The target is a VapC family toxin from a type II toxin-antitoxin system of Acidobacteriota.

Target sequence: MNQIFYADSSVLVKRHVSEIGSAWFQNLLLPASNNSIITAKLSIVEVFSAFNRRKREAKISQIDYNDFAKDFSTISNNEYLILELSDLIIVESNRLLETHPLRAGDAIQLATAIYARNMLRNSRLPFPIFLASDNKLLDAAVAEGFTTDNPNLHP

Starting minibinder, 68 residues: EEEITEEDFNALLNSFDLPHAVLFLKKIGKTMPKQVLKFLLNYIKKTKDKEMKKKFEEVAKEIKEAHQ

Backbone model:
């Protein structure tokens, strides 16, 4: 693995829905890069929520939704390292909510990233870079010691 | 390289469901094939789940063949 990224659901959406940062994120995931994406089980639901919201708002068609949902399901099973929700992640999420102005979903994302980092701490594998598009979540990740990036800064 | 301990390997492997555990093994097996093969074979010996054991044996074979 050349680099390891933790991607929250807003970043994962950019692979499918063309928006700012999509080309940059897709380039990180070219097979030749040998990069890895870690995310939380919650991201599956949040990405589908984002696709459905865009369909309700007429920003994507039903045909686009069907394609994106199918593609995301395939990629989730074949490319993304998706961590199960655990009691340790829940405890960490509650700590993060006490110390950072996060929504519950964002706290679970960051707690899952902290869990992944802790499991890799004694390895020579690269530390995960935390990817998100929300500034409050990115600020919390920096405060928790992550290197971060925001796809919205990469047109 | 001194990459990952067997204890940490087992803990992380246990943190995935079966399809994602297989994916994890394939990715890390490219990075550190000898260490992963050793730890995976030990894990397989202790695994009672027949489907998991079969899947992990397939991955171990792939790592061994790709490393050779």
């Amino acid at each position: 693995m050349n680099q390891i990224f933790y991607a929250d659901s807003s970043v994962l959406v950019k692979r499918h829905v063309s928006e700012i940062g999509s080309a940059w994120f897709q380039n990180l995931l070219l097979p030749a890069s040998n990069n890895s994406i870690i995310t939380a089980k919650l991201s599956i639901v949040e990405v589908f929520s984002a696709f459905n919201r865009r369909k309700r708002e007429a920003k994507i068609s039903q045909i686009d939704y069907n394609d994106f949902a199918k593609d995301f399901s395939t990629i989730s099973n074949n490319e993304y390292l998706i961590l199960e929700l655990s009691d340790l992640i829940i405890v960490e999420s509650n700590r993060l909510l006490e110390t950072h102005p996060l929504r519950a979903g964002d706290a679970i994302q960051l707690a899952t990233a902290i869990y992944a980092r802790n499991m890799l701490r004694n390895s020579r594998l690269p530390f995960p870079i935390f990817l998100a598009s929300d500034n409050k979540l990115l600020d919390a990740a920096v405060a928790e010691g992550f290197t971060t990036d925001n796809p919205n800064l990469h047109p | 390289e001194e990459e990952i301990t067997e204890e940490d390997f087992n803990a992380l492997l246990n943190s995935f469901d079966l399809p994602h555990a297989v994916l994890f093994l394939k990715k890390i097996g490219k990075t550190m094939p000898k260490q992963v093969l050793k730890f995976l074979l030990n894990y397989i010996k202790k695994t009672k789940d027949k489907e998991m054991k079969k899947k992990f044996e397939e991955v171990a074979k792939e790592i061994k063949e790709a490393h050779q």

The site on the target centred on a hydrophobic strand, Leu81 to Leu83, with Lys41 and Glu84 nearby. It also took in Ser76 to Tyr80, a helix bearing Tyr115, Met119, Asn122 and Ser123, and the following loop, Arg124 and Leu125.

Each trial mutated the best binder so far, called the reference. All structures were predicted, and every gain or loss was calculated from them rather than measured.

## Trial 1: Asp17

Asp17 to Val ranked far below the starting design. The aspartate had formed a salt bridge with target Lys41, despite lying near the like charge of target Glu84. With valine, the binder could not be placed reliably, suggesting that the salt bridge outweighed any repulsion.

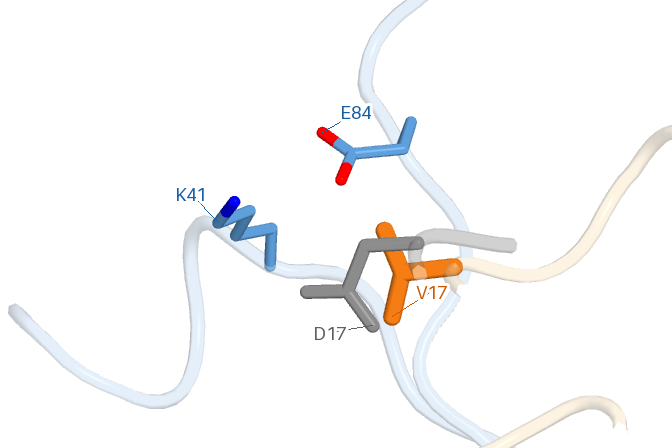
Asp17 to Val near target Lys41 and Glu84, with the old side chain gray, the new one orange and target residues blue. Here and below, any dashes link polar atoms that lie close in one sampled model; the text goes by what most predictions agree on, which may be fewer bonds.

## Trial 2: Phe16 and Ile28

Phe16 to Tyr with Ile28 to Leu scored below the reference. Tyrosine still lay against target Leu81, Ile82 and Leu83, while Leu28 made fuller contact with target Leu125. These contacts did not explain the drop, though a hydroxyl may be costly to bury against a hydrophobic strand.

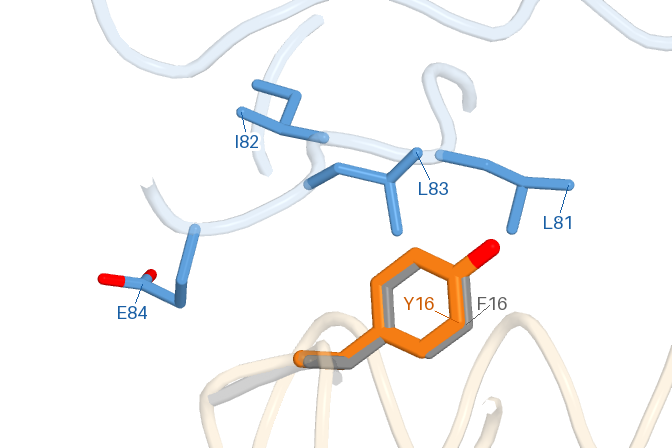
Phe16 to Tyr beside target Leu81 to Glu84.

## Trial 3: Glu2 and Asp17

Glu2 to Ile and Asp17 to Trp together ranked far lower, leaving no dependable complex. Glu2 had only grazed target Arg124, so the likelier cause was again the loss of the charge paired with target Lys41.

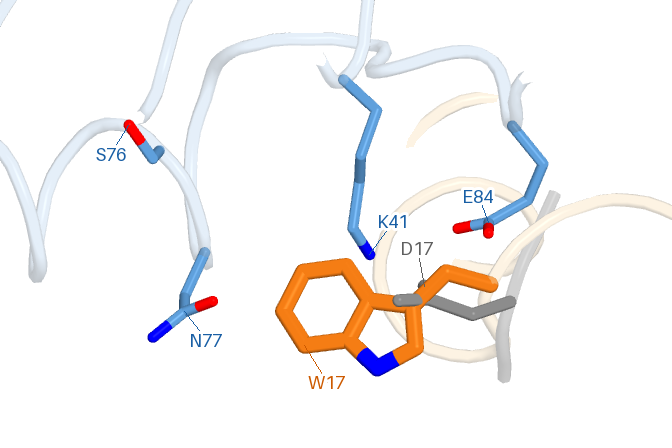
Asp17 to Trp, overlaid on the reference pose, near target Lys41 and Glu84.

## Trial 4: Leu12

Leu12 to Ala ranked higher and became the reference. Alanine, in the first helix, still touched target Met119. Binder Glu2 and Glu3 gained backbone hydrogen bonds to target Arg124, which Ile4 now also met, while Leu23 and Lys27 left target Leu81. The smaller side chain may have let the binder settle toward the target's loop.

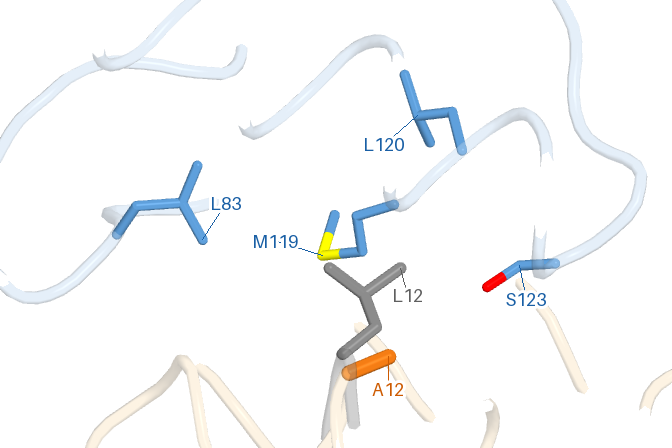
Leu12 to Ala among target Leu83, Met119, Leu120 and Ser123.

## Trial 5: Glu2 and Ser15

Combining Glu2 to Gln with Ser15 to Asp scored far below the reference, and the binder's placement became uncertain. Ser15 had rested on and hydrogen-bonded to target Tyr115, and paired backbones with target Glu84. Aspartate there might be repelled by that glutamate, whereas glutamine could in principle have kept Glu2's backbone bond to target Arg124.

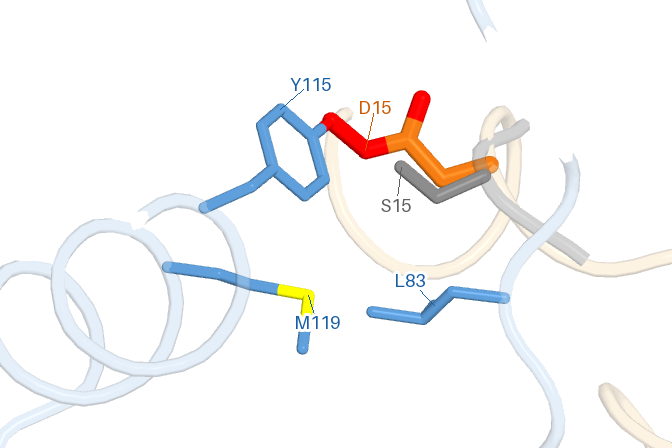
Ser15 to Asp near target Leu83, Tyr115 and Met119.

## Trial 6: Glu3, His20 and Lys27

Glu3 to Met, His20 to Phe and Lys27 to Pro ranked far lower, with no convincing fit. The original residues had hydrogen-bonded to the target's Arg124, Ser76 backbone and Ser36, respectively. Phenylalanine lacks histidine's polar nitrogens and proline tends to break helices, so either could have unsettled the second helix's contacts.

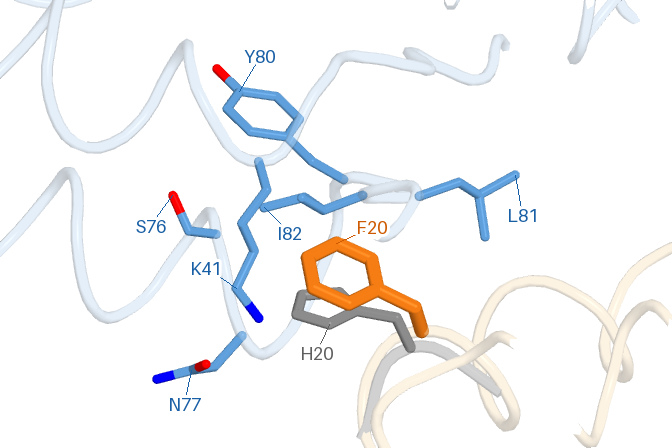
His20 to Phe, overlaid on the reference pose, near target Ser76 and Ile82.

## Trial 7: Asp8, Leu23 and Ile28

A variant carrying Asp8 to Asn, Leu23 to Ser and Ile28 to Gln fell far below the reference and could not be positioned with confidence. Asp8 had touched target Asn122, Leu23 had covered target Asn78 and Glu79, and Ile28 had no consistent partner. Stripping two hydrophobic side chains from one helix may have harmed both fold and interface.

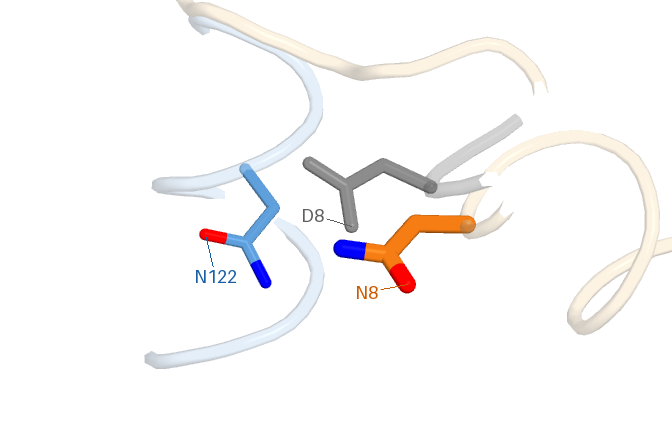
Asp8 to Asn, overlaid on the reference pose, beside target Asn122.

## Trial 8: Pro19 and Ile28

Pro19 to Gln with Ile28 to Leu scored above the reference, and both were kept. Proline had merely brushed target Asn77, whereas glutamine lay against it and hydrogen-bonded to its backbone. Leu28 reached target Ser123 and Leu125. Elsewhere, binder Phe24 met target Met119, and hydrogen bonds formed to target Asn122 and Asn34 as the backbone bonds to target Arg124 lapsed.

Either mutation could have helped. Leu28's presence in an improved design also made Tyr16 the likelier liability in trial 2.

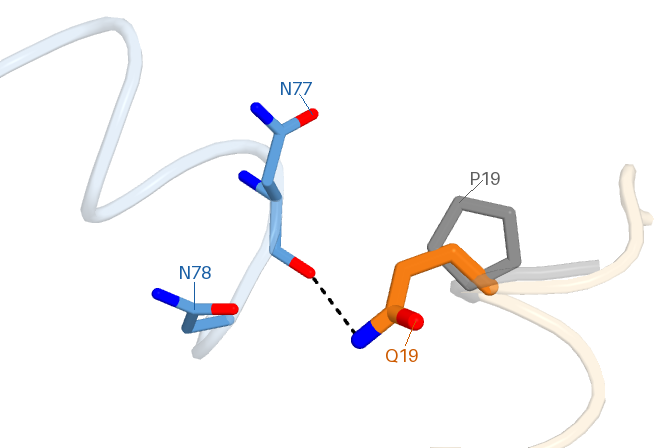
Pro19 to Gln beside target Asn77 and Asn78.

## Trial 9: Phe16

Phe16 to Leu ranked far lower. The ring had spanned target Leu81, Ile82, Leu83 and Met119, and without it no reliable complex emerged. Hydrophobicity alone was apparently insufficient, perhaps because leucine could not bridge the target's strand and helix.

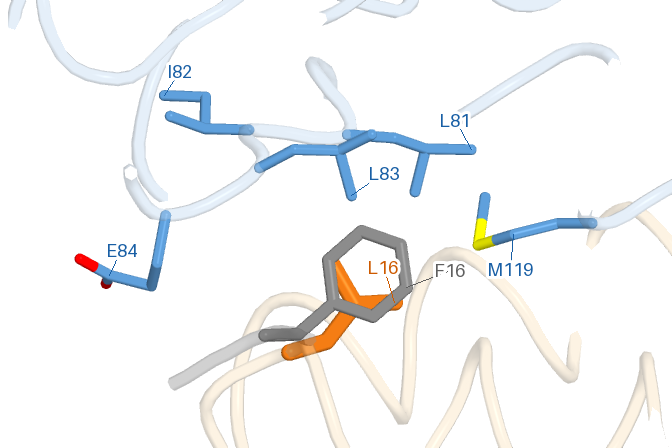
Phe16 to Leu against target Leu81 to Glu84 and Met119.

## Trial 10: His20

His20 to Tyr scored far below the reference. Histidine had hydrogen-bonded to the backbone of target Ser76 and leaned on target Ile82. The binder now sat differently, with tyrosine against target Leu81, Leu83, Tyr115, Ala116 and Met119. The longer ring probably did not fit histidine's niche, and its new neighbours did not compensate.

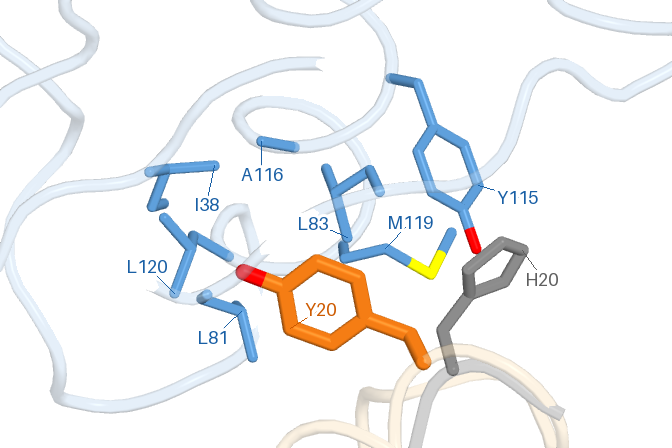
His20 to Tyr, with the old binder overlaid on the new pose, near target Leu81, Leu83, Tyr115 and Met119.

## Trial 11: Glu3, Ala12 and Leu23

Glu3 to Lys, Ala12 to Arg and Leu23 to Ile ranked far lower, with no trustworthy placement. Each had a plausible cost. Lysine reversed a charge that now paired with target Arg124, arginine put bulk and charge beside target Met119, and isoleucine changed the shape facing target Asn78 and Glu79.

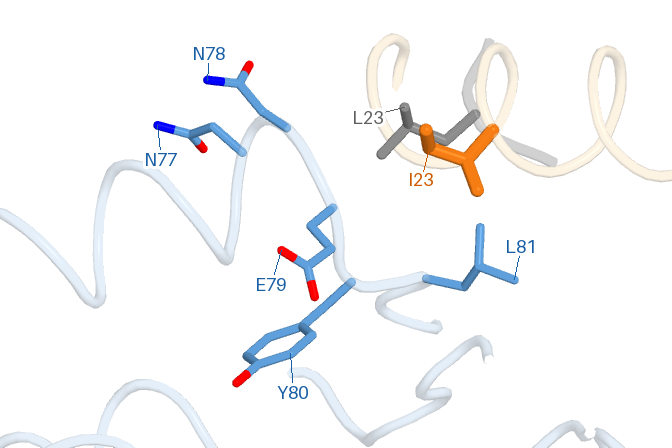
Leu23 to Ile, overlaid on the reference pose, near target Asn78 and Glu79.

## Trial 12: Leu23 and Phe24

Pairing Leu23 to Phe with Phe24 to Thr scored far below the reference and left the complex uncertain. A ring at position 23 may have crowded target Asn78 and Glu79, while threonine was probably too short to keep Phe24's contact with target Met119.

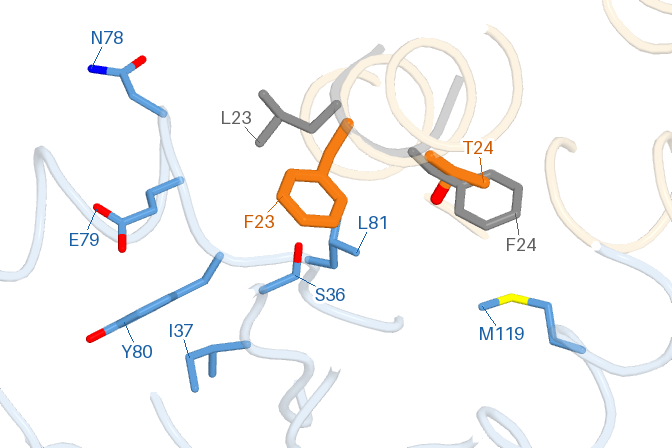
Leu23 to Phe and Phe24 to Thr, overlaid on the reference pose, near target Asn78, Glu79 and Met119.

## Trial 13: Glu1, Met32 and Met52

Glu1 to Ser, Met32 to His and Met52 to Glu ranked higher and were carried forward. Of these, only position 32 steadily touched the target, where histidine kept the contact with Arg124 but not Ser123. Binder Ile4 gained packing against target Ser123 and Arg124, and Asp8 against target Asn122, but the hydrogen bonds to target Asn122 and Asn34 disappeared, as did Phe24's contact with target Met119. This mixed exchange gave no clear reason for the gain.

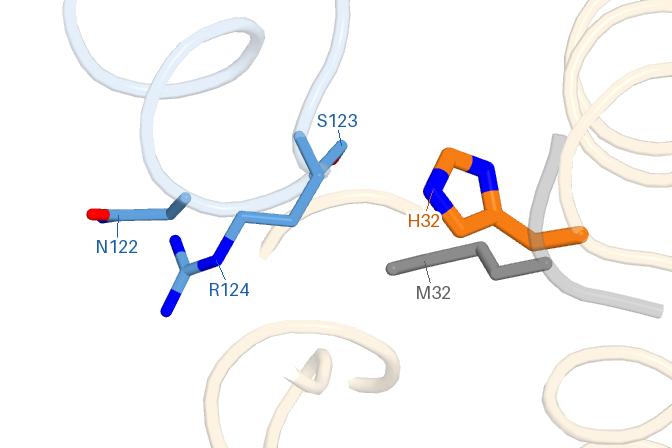
Met32 to His beside target Asn122, Ser123 and Arg124.

## Trial 14: Lys54

Lys54 to Arg ranked about level with the reference and was not kept. This swap in the fourth helix preserved the charge, and neither side chain had lasting contact with the target.

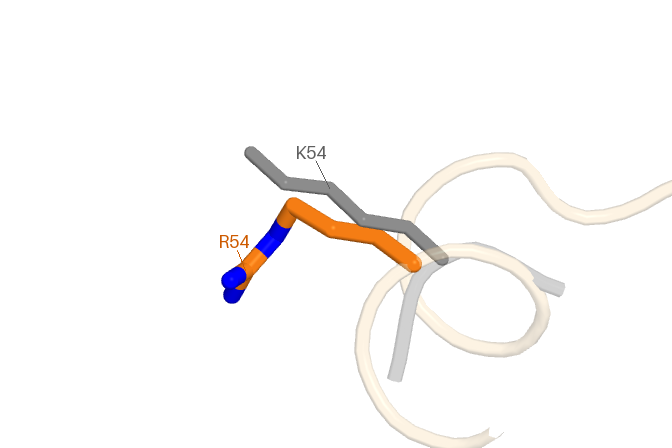
Lys54 to Arg, with no target residue close enough to draw.

## Trial 15: Glu2 and Leu23

Glu2 to Ile with Leu23 to Val scored far lower. By now Glu2 made both a salt bridge and a backbone hydrogen bond with target Arg124, and isoleucine offered only packing. Valine still met target Asn78 and Glu79 and added target Leu81, but binder Lys27 lost its hydrogen bond to target Ser36. Trading polar bonds for nonpolar contact may have caused the fall.

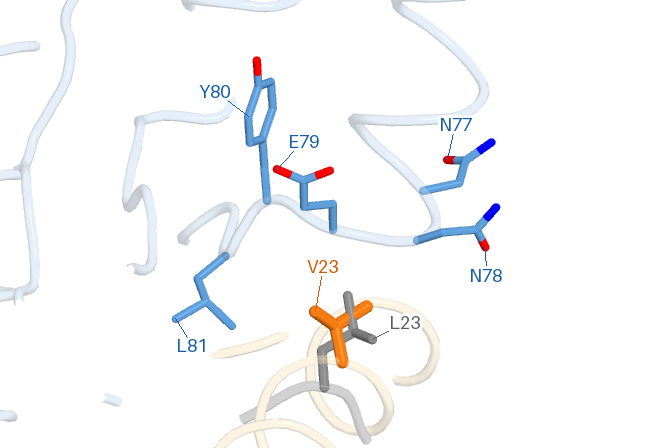
Leu23 to Val near target Asn78, Glu79 and Leu81.

## Trial 16: Thr31, Val36 and Phe39

With Thr31 to Val, Val36 to Thr and Phe39 to Leu, the design scored above the reference and replaced it. Valine kept threonine's contact with target Leu125, and its methyl in place of a hydroxyl plausibly suited that hydrophobic partner. Binder Phe24 regained target Met119, and His32 hydrogen-bonded to the backbone of target Arg124. Positions 36 and 39, in the third helix, had no regular target contact but could have helped indirectly.

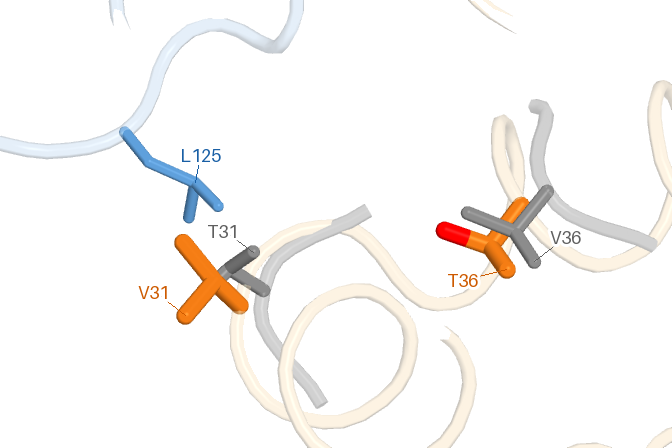
Thr31 to Val and Val36 to Thr, shown with target Leu125.

## Trial 17: Phe16

Phe16 to Arg ranked far lower and yielded no credible complex. The ring had covered target Leu81 to Leu83 and Met119, a nonpolar patch that probably could not repay the cost of taking a charge out of water.

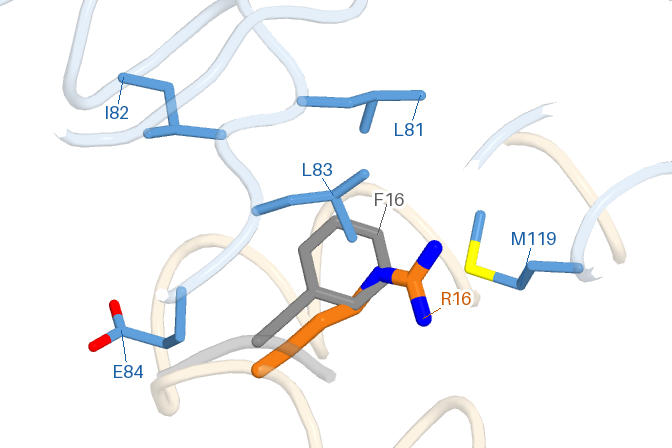
Phe16 to Arg, overlaid on the reference pose, near target Leu81 to Glu84 and Met119.

## Trial 18: Glu3, Leu23 and Phe24

Glu3 to Asp, Leu23 to Gln and Phe24 to Leu scored far below the reference, with the binder's position unresolved. Glu3's backbone bond to target Arg124 might have tolerated aspartate. Likelier costs were losing leucine's nonpolar surface against target Asn78 and Glu79, and the ring that reached target Met119 and Leu125.

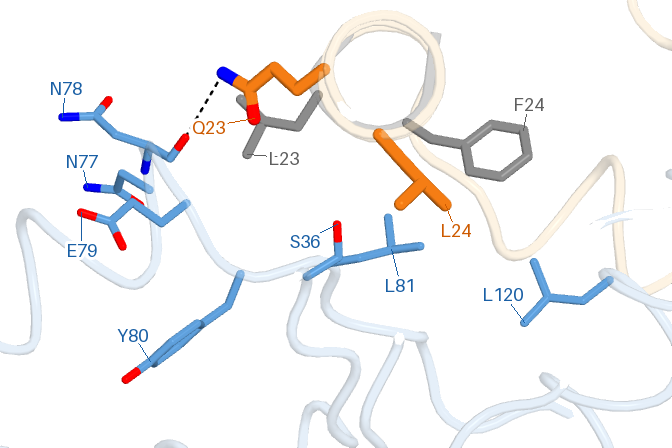
Phe24 to Leu and Leu23 to Gln near target Asn78, Glu79, Leu81 and Leu120.

## Trial 19: Ala12 and Leu28

Ala12 to Leu with Leu28 to Trp ranked far lower. Leu12 still touched target Met119, and tryptophan spread beyond target Leu125 to Leu120 and Ser123. Although other contacts formed, binder Glu3 and Ile4 lost their hold on target Arg124. This partly reversed trial 4, suggesting that added bulk displaced the binder's N-terminal segment.

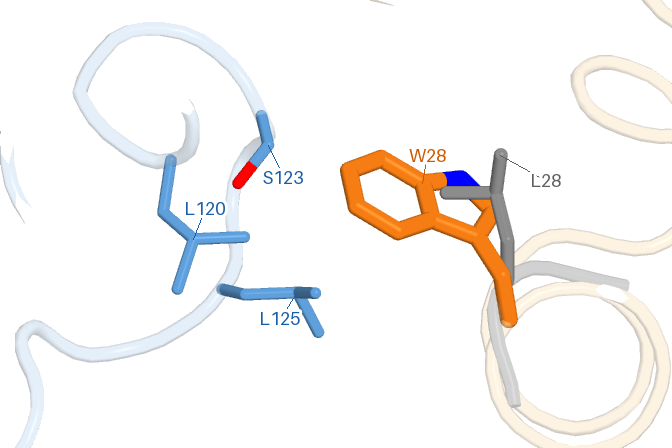
Leu28 to Trp against target Leu120, Ser123 and Leu125.

## The resulting design

The best design came from trial 16 and ranked far above the start, with a confidently predicted interface. Its new residues were Ser1, Ala12, Gln19, Leu28, Val31, His32, Thr36, Leu39 and Glu52.

Final sequence: SEEITEEDFNAALNSFDLQHAVLFLKKLGKVHPKQTLKLLLNYIKKTKDKEEKKKFEEVAKEIKEAHQ

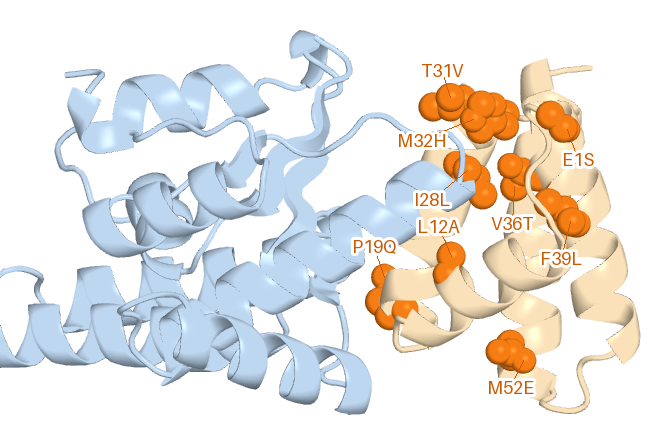
The final complex, with the target pale blue, the binder pale orange and side chains that differ from the start as orange spheres.

The predictions favored a binder built around Phe16 on the target's hydrophobic strand, an acidic Asp17 opposite target Lys41, and His20 bonded to the backbone of target Ser76. Single mutations at each were heavily penalized. They also favored a small alanine at position 12, beside target Met119.

Evidence for the rest came from combined mutations and was less direct. It supported a small polar Ser15 at target Tyr115, a hydrogen-bonding Gln19 at target Asn77, and Leu23 over target Asn78 and Glu79. It also pointed to hydrophobic Phe24, Leu28 and Val31 around target Leu125, and acidic N-terminal residues near target Arg124. For predicted affinity, the changes to avoid were removing the charge at binder position 17, replacing the rings at 16, 20 or 24, reshaping Leu23, placing charge at 12, 15 or 16, and adding bulk at 12 and 28.